# A nanobody at a glutamate of a DUF4325 protein

A glutamate on a helix of the target, a DUF4325 domain-containing protein from Neisseriales, offers a binder two kinds of chemistry: a charged tip that accepts hydrogen bonds and a short hydrocarbon stem to lean against. The binder here is a nanobody, numbered sequentially along its chain rather than by an antibody scheme.

Target: MVTISVASKVKEAYTYENGRTVFNAINNEFEKGNDVELSFDGFTVIPSSFANGCFVVLLEKYGFDRIKQNLKIIHSTKQINQMIKSRLEFENVRINQM

Starting nanobody: QVQLVETGGGLVQAGGSLRLSCAASGNIESISYMGWFRQAPGKQRELVAAIIASGVTKYADSVKGRFTISRDNTKGSVYLQMNSLKPEDTAVYYCAAKDFGPNPYEFSYWGRGTQVTVSS

Modelled complex:
């Protein structure tokens, strides 16, 4: 289990590109076979653009079950948790209804 | 900056089989969906099969049970095994790919196509 701080990777958790930067850090650990704890310490909100670049890309690459088993969100907020949940659930339905 | 090259097309009798291959080059790490489309003369291009990086597949109803799509994410290759071919499968077959992003159905990269002709 490896801990990644969002604040250590980006100054802001706002843009799609900010999301892709955090995705790359998570993906590097997943490719090594490590589980990841992702810390949102220092952030209270994220927009869908960030969630798209980070979590929707993880979903497209690994699938929902791998994310649930191998990624844990810590030091988070209700808004951040709800944004991640809603984006993953919506996109998972779209992917499976292709 | 992804290039796609199809191989494996040709002439085959009805009931026969063909295997199409598509090799991607360039920034293949960015690709979320790969797929096959086909276009017969005078018809609109149609999706045949698609596969996302996680392995979820989709098939057109007309090919279910006869065609199988598969993908090698490491090589950036996608394959279409076509069995029990029918004359109505005759078309130019195109490999297509799409980057990761919020619009999963907008294929941006296209190959030049390979002809598949099924004779009776």
């Amino acid at each position: 289990m490896v801990t990644i701080s969002v604040a250590s990777k980006v100054k802001e958790a706002y843009t799609y590109e900010n999301g892709r930067t955090v995705f790359n850090a998570i993906n590097n650990e997943f490719e090594k076979g490590n589980d990841v704890e992702l810390s949102f310490d220092g952030f209270t909100v994220i927009p869908s653009s960030f969630a798209n670049g980070c979590f929707v890309v993880l979903l497209e690459k690994y699938g929902f079950d791998r994310i649930k088993q191998n990624l844990k969100i810590i030091h988070s907020t209700k808004q951040i948790n709800q944004m991640i949940k809603s984006r993953l659930e919506f996109e998972n339905v779209r992917i499976n209804q292709m | 900056q992804v290039q796609l090259v199809e191989t494996g097309g040709g002439l085959v009798q009805a009931g026969g089989s063909l295997r199409l291959s598509c090799a991607a080059s360039g920034n293949i790490e960015s690709i979320s969906y790969m797929g096959w489309f086909r276009q017969a003369p005078g018809k609109q291009r149609e999706l045949v099969a698609a596969i996302i990086a996680s392995g979820v597949t989709k098939y057109a109803d007309s090919v279910k049970g006869r065609f199988t799509i598969s993908r090698d994410n490491t090589k950036g290759s996608v394959y279409l095994q076509m069995n029990s071919l029918k004359p109505e499968d005759t078309a130019v077959y195109y490999c297509a790919a799409k980057d990761f992003g919020p619009n999963p159905y907008e294929f941006s990269y296209w190959g030049r196509g390979t002809q598949v002709t099924v004779s009776s």

Every structure and every effect described here comes from computational prediction, not from measurement.

The glutamate is E60. At the start, the nanobody meets it with I52 and S54 of CDR2 and F100 of CDR3. Nanobody Y33, V56 and K58 lie against the target's C-terminal residues I95 and M98, while P102 and Y105 reach target Y16 and R94, respectively. Each design below modifies the working design, the best one so far, and is judged against it.

## Design 1: S32T

S32, in CDR1, only grazes target E60. After S32T, the binder is predicted to bind more loosely, and the substitution is dropped. The model no longer places the nanobody with confidence. Threonine adds just a methyl group, which suggests little tolerance for branching or bulk here.

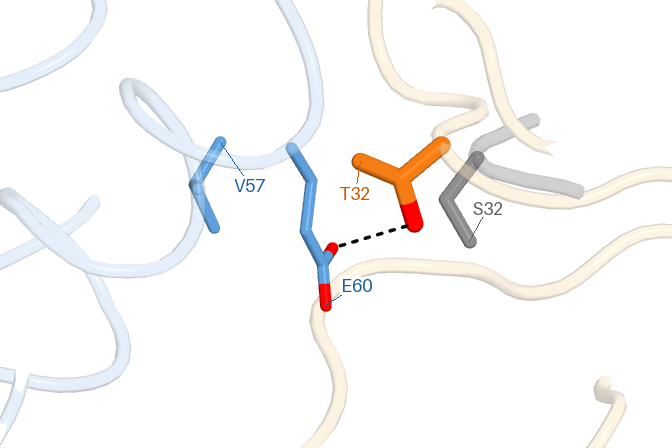
S32T near target V57 and E60, with the old side chain gray, the new one orange and target residues blue. These views use one predicted model apiece and draw its polar contacts as dashes; the text counts only contacts that most of the models share.

## Design 2: E29D

E29, also in CDR1, has no lasting contact with the target. With E29D, the modelled binder appears to bind about as tightly, and E29 stays. Aspartate makes no lasting contact either, so shortening the side chain while keeping its charge probably goes unnoticed.

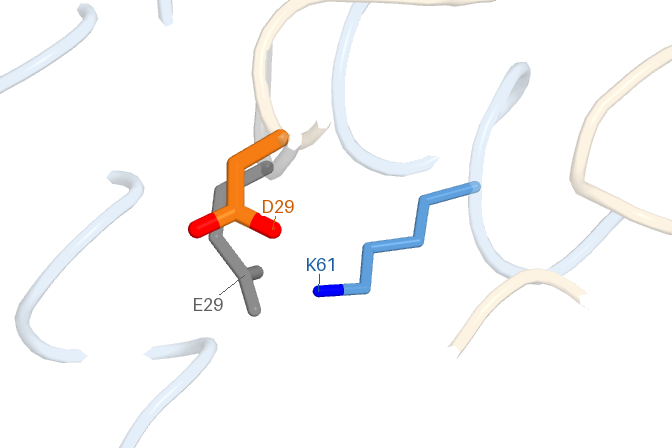
E29D, shown with target K61.

## Design 3: S32N, I52L and F100W

S32 brushes target E60, I52 rests against E60 and I95, and F100 covers V57, E60 and K61. The prediction for the three substitutions is a regression, and none is kept. No reliable binding geometry emerges. Two side chains grow and one changes its branching, so crowding around E60 is plausible, but the blame cannot be assigned.

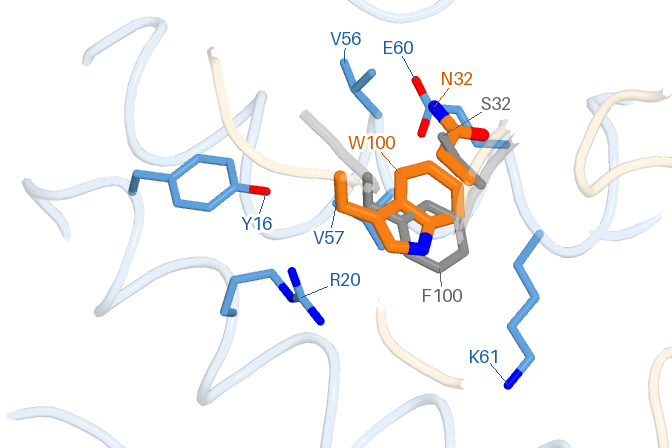
F100W and S32N laid onto the working design's pose, near target V57, E60 and K61.

## Design 4: F100I

The ring of F100 spans target V57, E60 and K61. After F100I, binding is expected to weaken, so phenylalanine remains. The nanobody's placement becomes uncertain. Isoleucine is also hydrophobic, but it probably cannot match the reach and flat face of the ring.

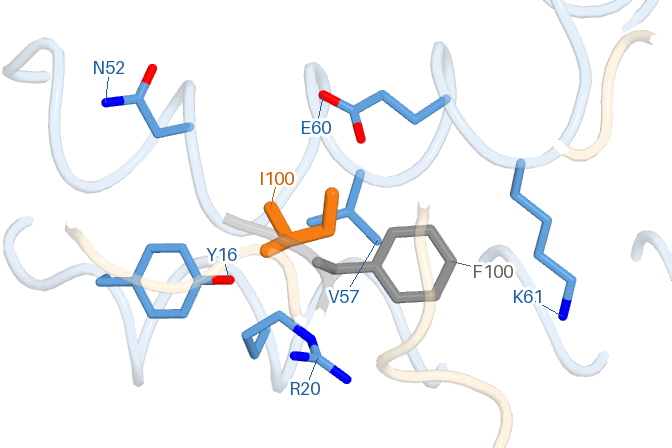
F100I beside target V57, E60 and K61.

## Design 5: S32T, K58S and F100I

Two familiar substitutions, at residues bordering target E60, join one at K58, which lies against target M98 and hydrogen-bonds to its backbone. With all three, the binder appears in the model to bind less tightly, and the set is discarded. The complex is poorly defined. Serine may be too short to replace lysine, but the other two substitutions each do harm alone, so this says little about K58.

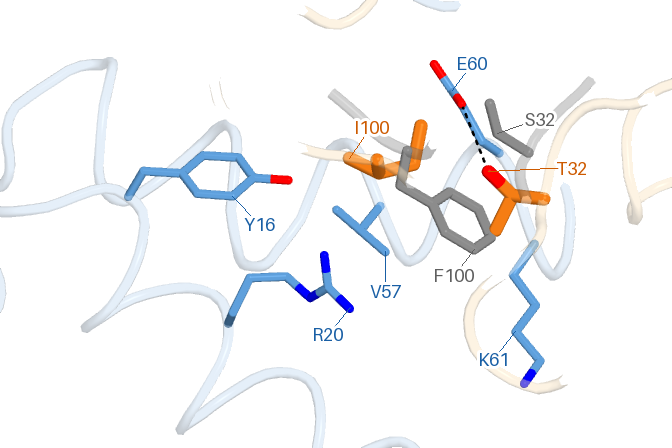
F100I and S32T with target V57, E60 and K61.

## Design 6: S54D

S54 forms a backbone-to-backbone hydrogen bond with target E60 and touches Y62. S54D is computed to be a large regression and is rejected. The model finds no convincing arrangement for the pair. Aspartate likely puts negative charge near E60 and the carbonyl oxygens at the end of its helix, with no side-chain donor to offer them.

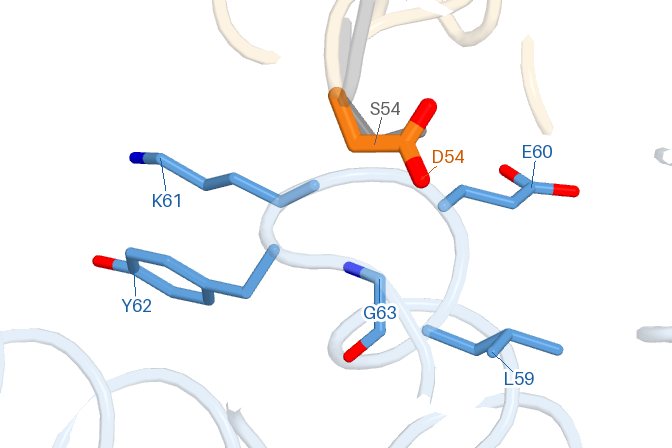
S54D laid onto the working design's pose, beside target L59 through G63.

## Design 7: I52V, D99E and F107Y

I52 sits against target E60 and I95, whereas D99 and F107 of CDR3 have no regular partners on the target. After these substitutions, the binder is predicted to bind tighter, and this becomes the working design.

V52 keeps E60 and exchanges I95 for M98, and nanobody S32 now settles against E60. E99 and Y107 remain out of contact. The smaller valine may allow a closer fit, although effects of the other two on the loop cannot be excluded.

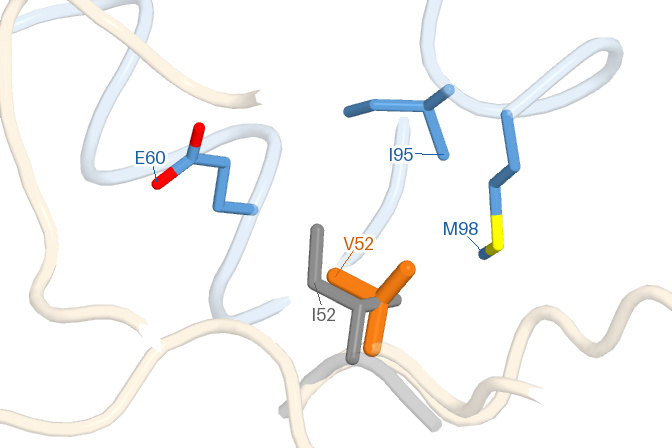
I52V among target E60, I95 and M98.

## Design 8: S32Y and G101P

S32 now rests on target E60, and G101 lightly touches Y16 and E60. With S32Y and G101P, the modelled binder appears to bind far less tightly, and both are dropped. It has no dependable position on the target. Tyrosine may be too bulky, and proline restricts the backbone and removes its NH donor; either could be responsible.

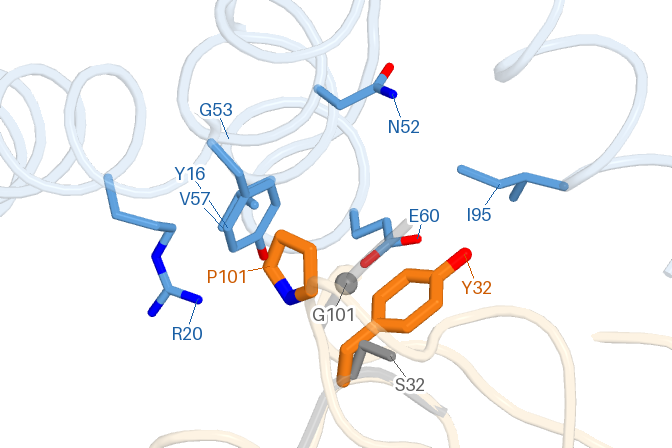
S32Y and G101P laid onto the working design's pose, near target Y16, V57 and E60.

## Design 9: Y33M and F100N

Y33 leans on target M98, and F100 on V57, E60 and K61. The computed result is a steep regression, leaving the working design unchanged. The docking is again uncertain. Losing two aromatic rings probably removes much of the contact surface, though their shares cannot be separated.

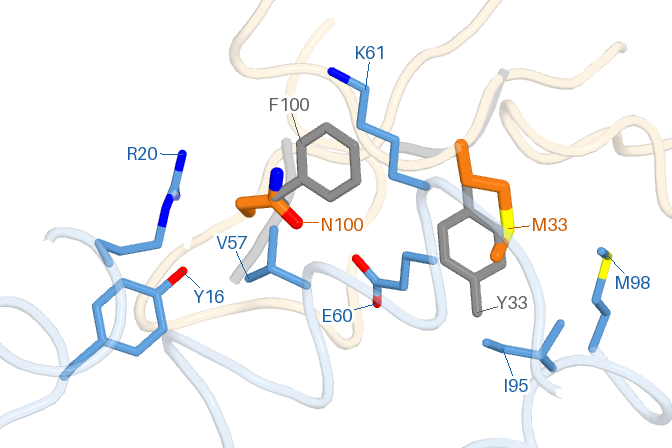
F100N and Y33M laid onto the working design's pose, with target V57, E60, K61 and M98.

## Design 10: S32G, S54N and E106D

S32 touches target E60, S54 holds the backbone of E60 and meets Y62, and E106 makes no persistent contact. After these substitutions, the binder is expected to bind much tighter, and all three are carried forward.

N54 retains the backbone bond, adds a hydrogen bond to the backbone of target L59, and nestles against E60, Y62 and G63. G32 lets go of E60, while nanobody Y33 now touches that glutamate and hydrogen-bonds to it. D106 stays clear of the target, and nanobody P102 and Y105 lose their hold on Y16 and R94.

Asparagine is about the size of aspartate but is neutral and can donate hydrogen bonds, which may explain why it suits this helix end. Glycine may make room for Y33 to reach E60. Neither is tested alone, so the credit belongs to the set.

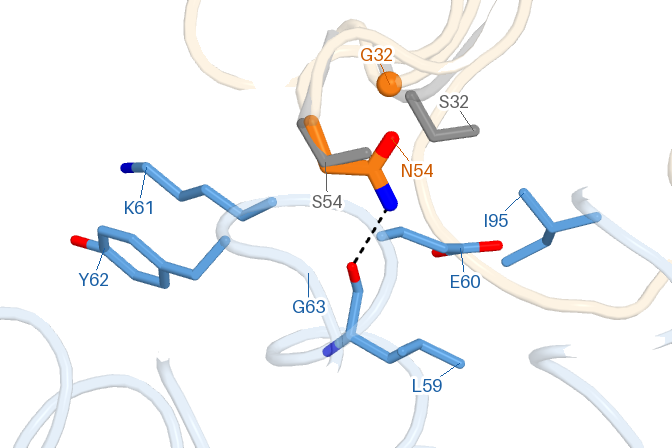
S54N and S32G, with target L59, E60, Y62 and G63.

## Design 11: S108P

S108, at the end of CDR3, lies away from the target. With S108P, the binder appears in the prediction to bind about as tightly, and serine stays for now. Proline is equally out of contact, and the backbone seems to tolerate it.

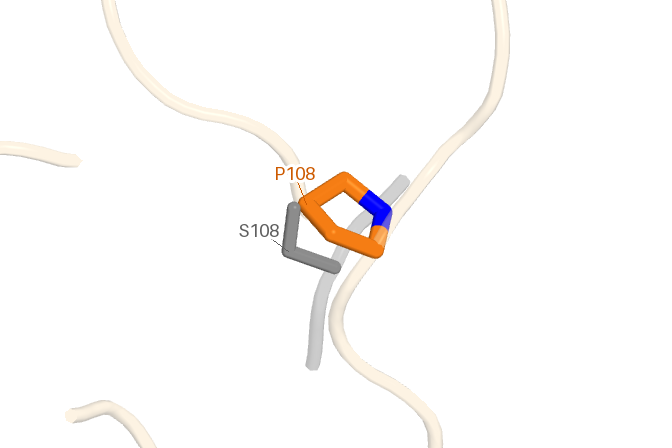
S108P, with no target residue close enough to draw.

## Design 12: Y33D, V52L and F100P

All three original residues touch target E60: Y33 also hydrogen-bonds to it, Y33 and V52 meet M98, and F100 covers V57 and K61. The prediction is a severe regression, and the set is abandoned. No trustworthy complex results. Aspartate would replace a hydrogen-bond partner of E60 with a like charge, and proline removes an aromatic face, but no single cause is isolated.

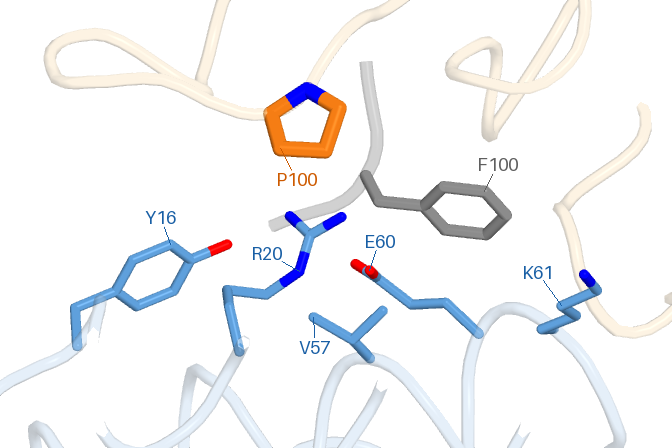
F100P laid onto the working design's pose, near target V57, E60 and K61.

## Design 13: V52I and A53V

V52 contacts target E60 and M98, while A53 only skims E60 and K61. After V52I and A53V, the binder is predicted to bind far more loosely, so neither is retained.

I52 adds target I95, and V53 presses on K61. Nanobody N54 gains contact with K61 and a hydrogen bond to the E60 backbone, while nanobody V56 loses target N96. These contacts do not readily explain the decline; the extra bulk may push CDR2 into a less favorable fit.

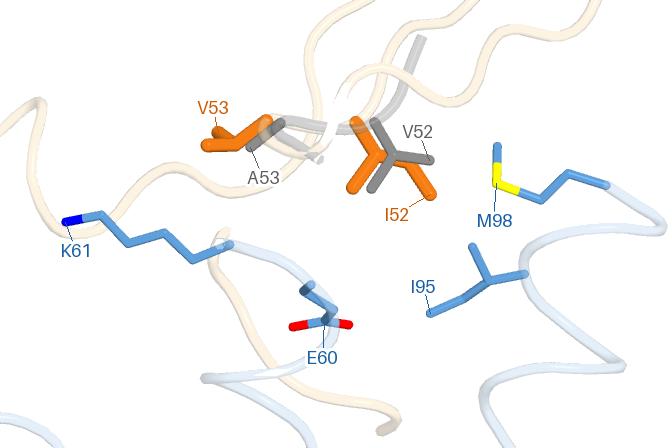
V52I and A53V with target E60, K61, I95 and M98.

## Design 14: Y105P

Y105 by now has only a glancing contact with target R94. With Y105P, the modelled binder appears to bind more tightly, and it becomes the working design. P105 has no regular target contact, so the contacts offer no explanation. Proline may stiffen CDR3 in a useful shape.

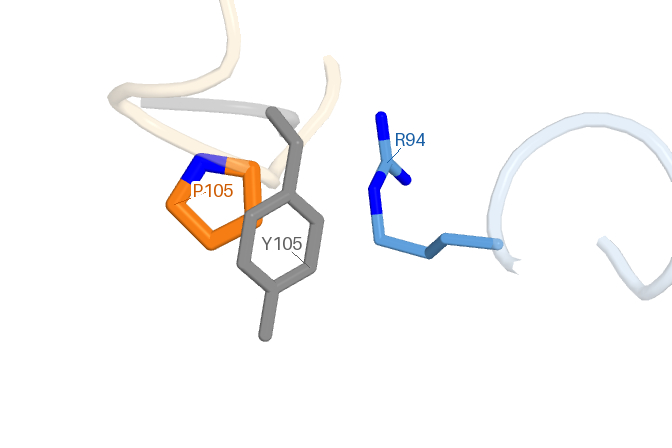
Y105P, shown with target R94.

## Design 15: P104T and S108P

Neither P104 nor S108 engages the target. The pair is computed to be an improvement, and both substitutions are kept. T104 and P108 also stay off the interface, so any benefit is presumably indirect, through loop shape. The earlier neutral result for S108P hints at P104T, but that comparison predates the proline at 105.

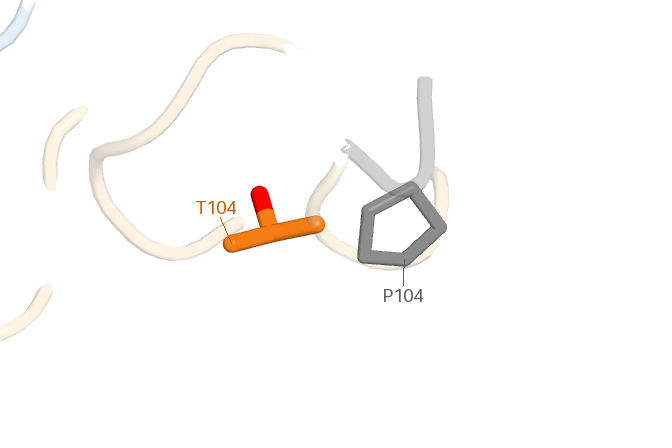
P104T, with no target residue within drawing distance.

## Design 16: F100I and P102F

F100 covers target V57, E60 and K61, and P102 now lies against target N52 and V56. After F100I and P102F, the binder is expected to bind much more loosely, and both are rejected.

I100 retains only V57, F102 merely brushes target R94, and nanobody V52 loses E60. The shrunken contact at 100 fits the earlier result for F100I alone, though replacing the proline may add to the damage.

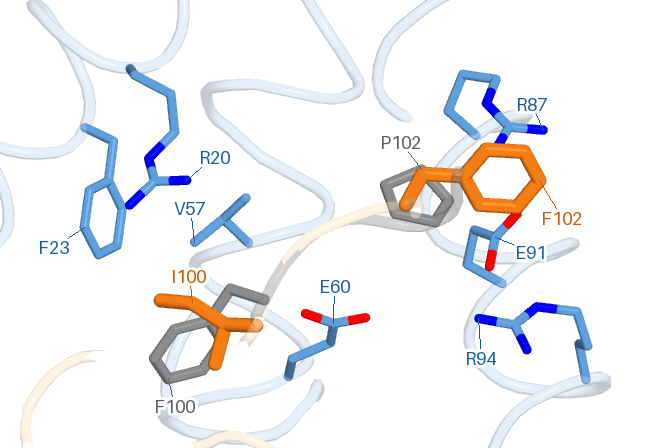
F100I and P102F near target V57, E60 and R94.

## The resulting nanobody

The best overall is design 15, which carries S32G, I52V, S54N, D99E, P104T, Y105P, E106D, F107Y and S108P. It is predicted to bind far better than the starting nanobody, with a confidently modelled interface.

Final nanobody: QVQLVETGGGLVQAGGSLRLSCAASGNIESIGYMGWFRQAPGKQRELVAAIVANGVTKYADSVKGRFTISRDNTKGSVYLQMNSLKPEDTAVYYCAAKEFGPNTPDYPYWGRGTQVTVSS

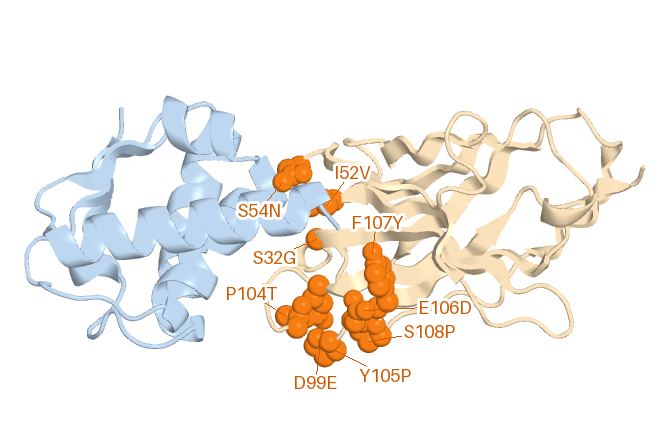
The whole final complex, with the target pale blue, the binder pale orange and side chains that differ from the start as orange spheres.

## What this target wants from a binder

The predictions favor a binder that surrounds target E60. Nanobody Y33 and the backbone of G101 hydrogen-bond to it, while V52 and F100 supply nonpolar contact. Position 100 does best with phenylalanine, spanning target V57, E60 and K61; every design that replaces it fares worse. At 54, the favored residue is asparagine, a neutral donor that reaches the backbone of target L59.

Around this core, nanobody Y33, V52 and K58 hold target M98, with the lysine bonding to its backbone. Nanobody V56 meets target I95 and N96, and the compact P102 meets target N52 and V56. These supporting positions are not tested singly, so their requirements are less certain.

The predictions favor small residues near E60: glycine at 32, valine at 52 and alanine at 53. They argue against added bulk there, against negative charge at 54 and probably 33, and against giving up either aromatic ring. Farther along CDR3, they favor proline at 105, where a residue can help without holding the target at all.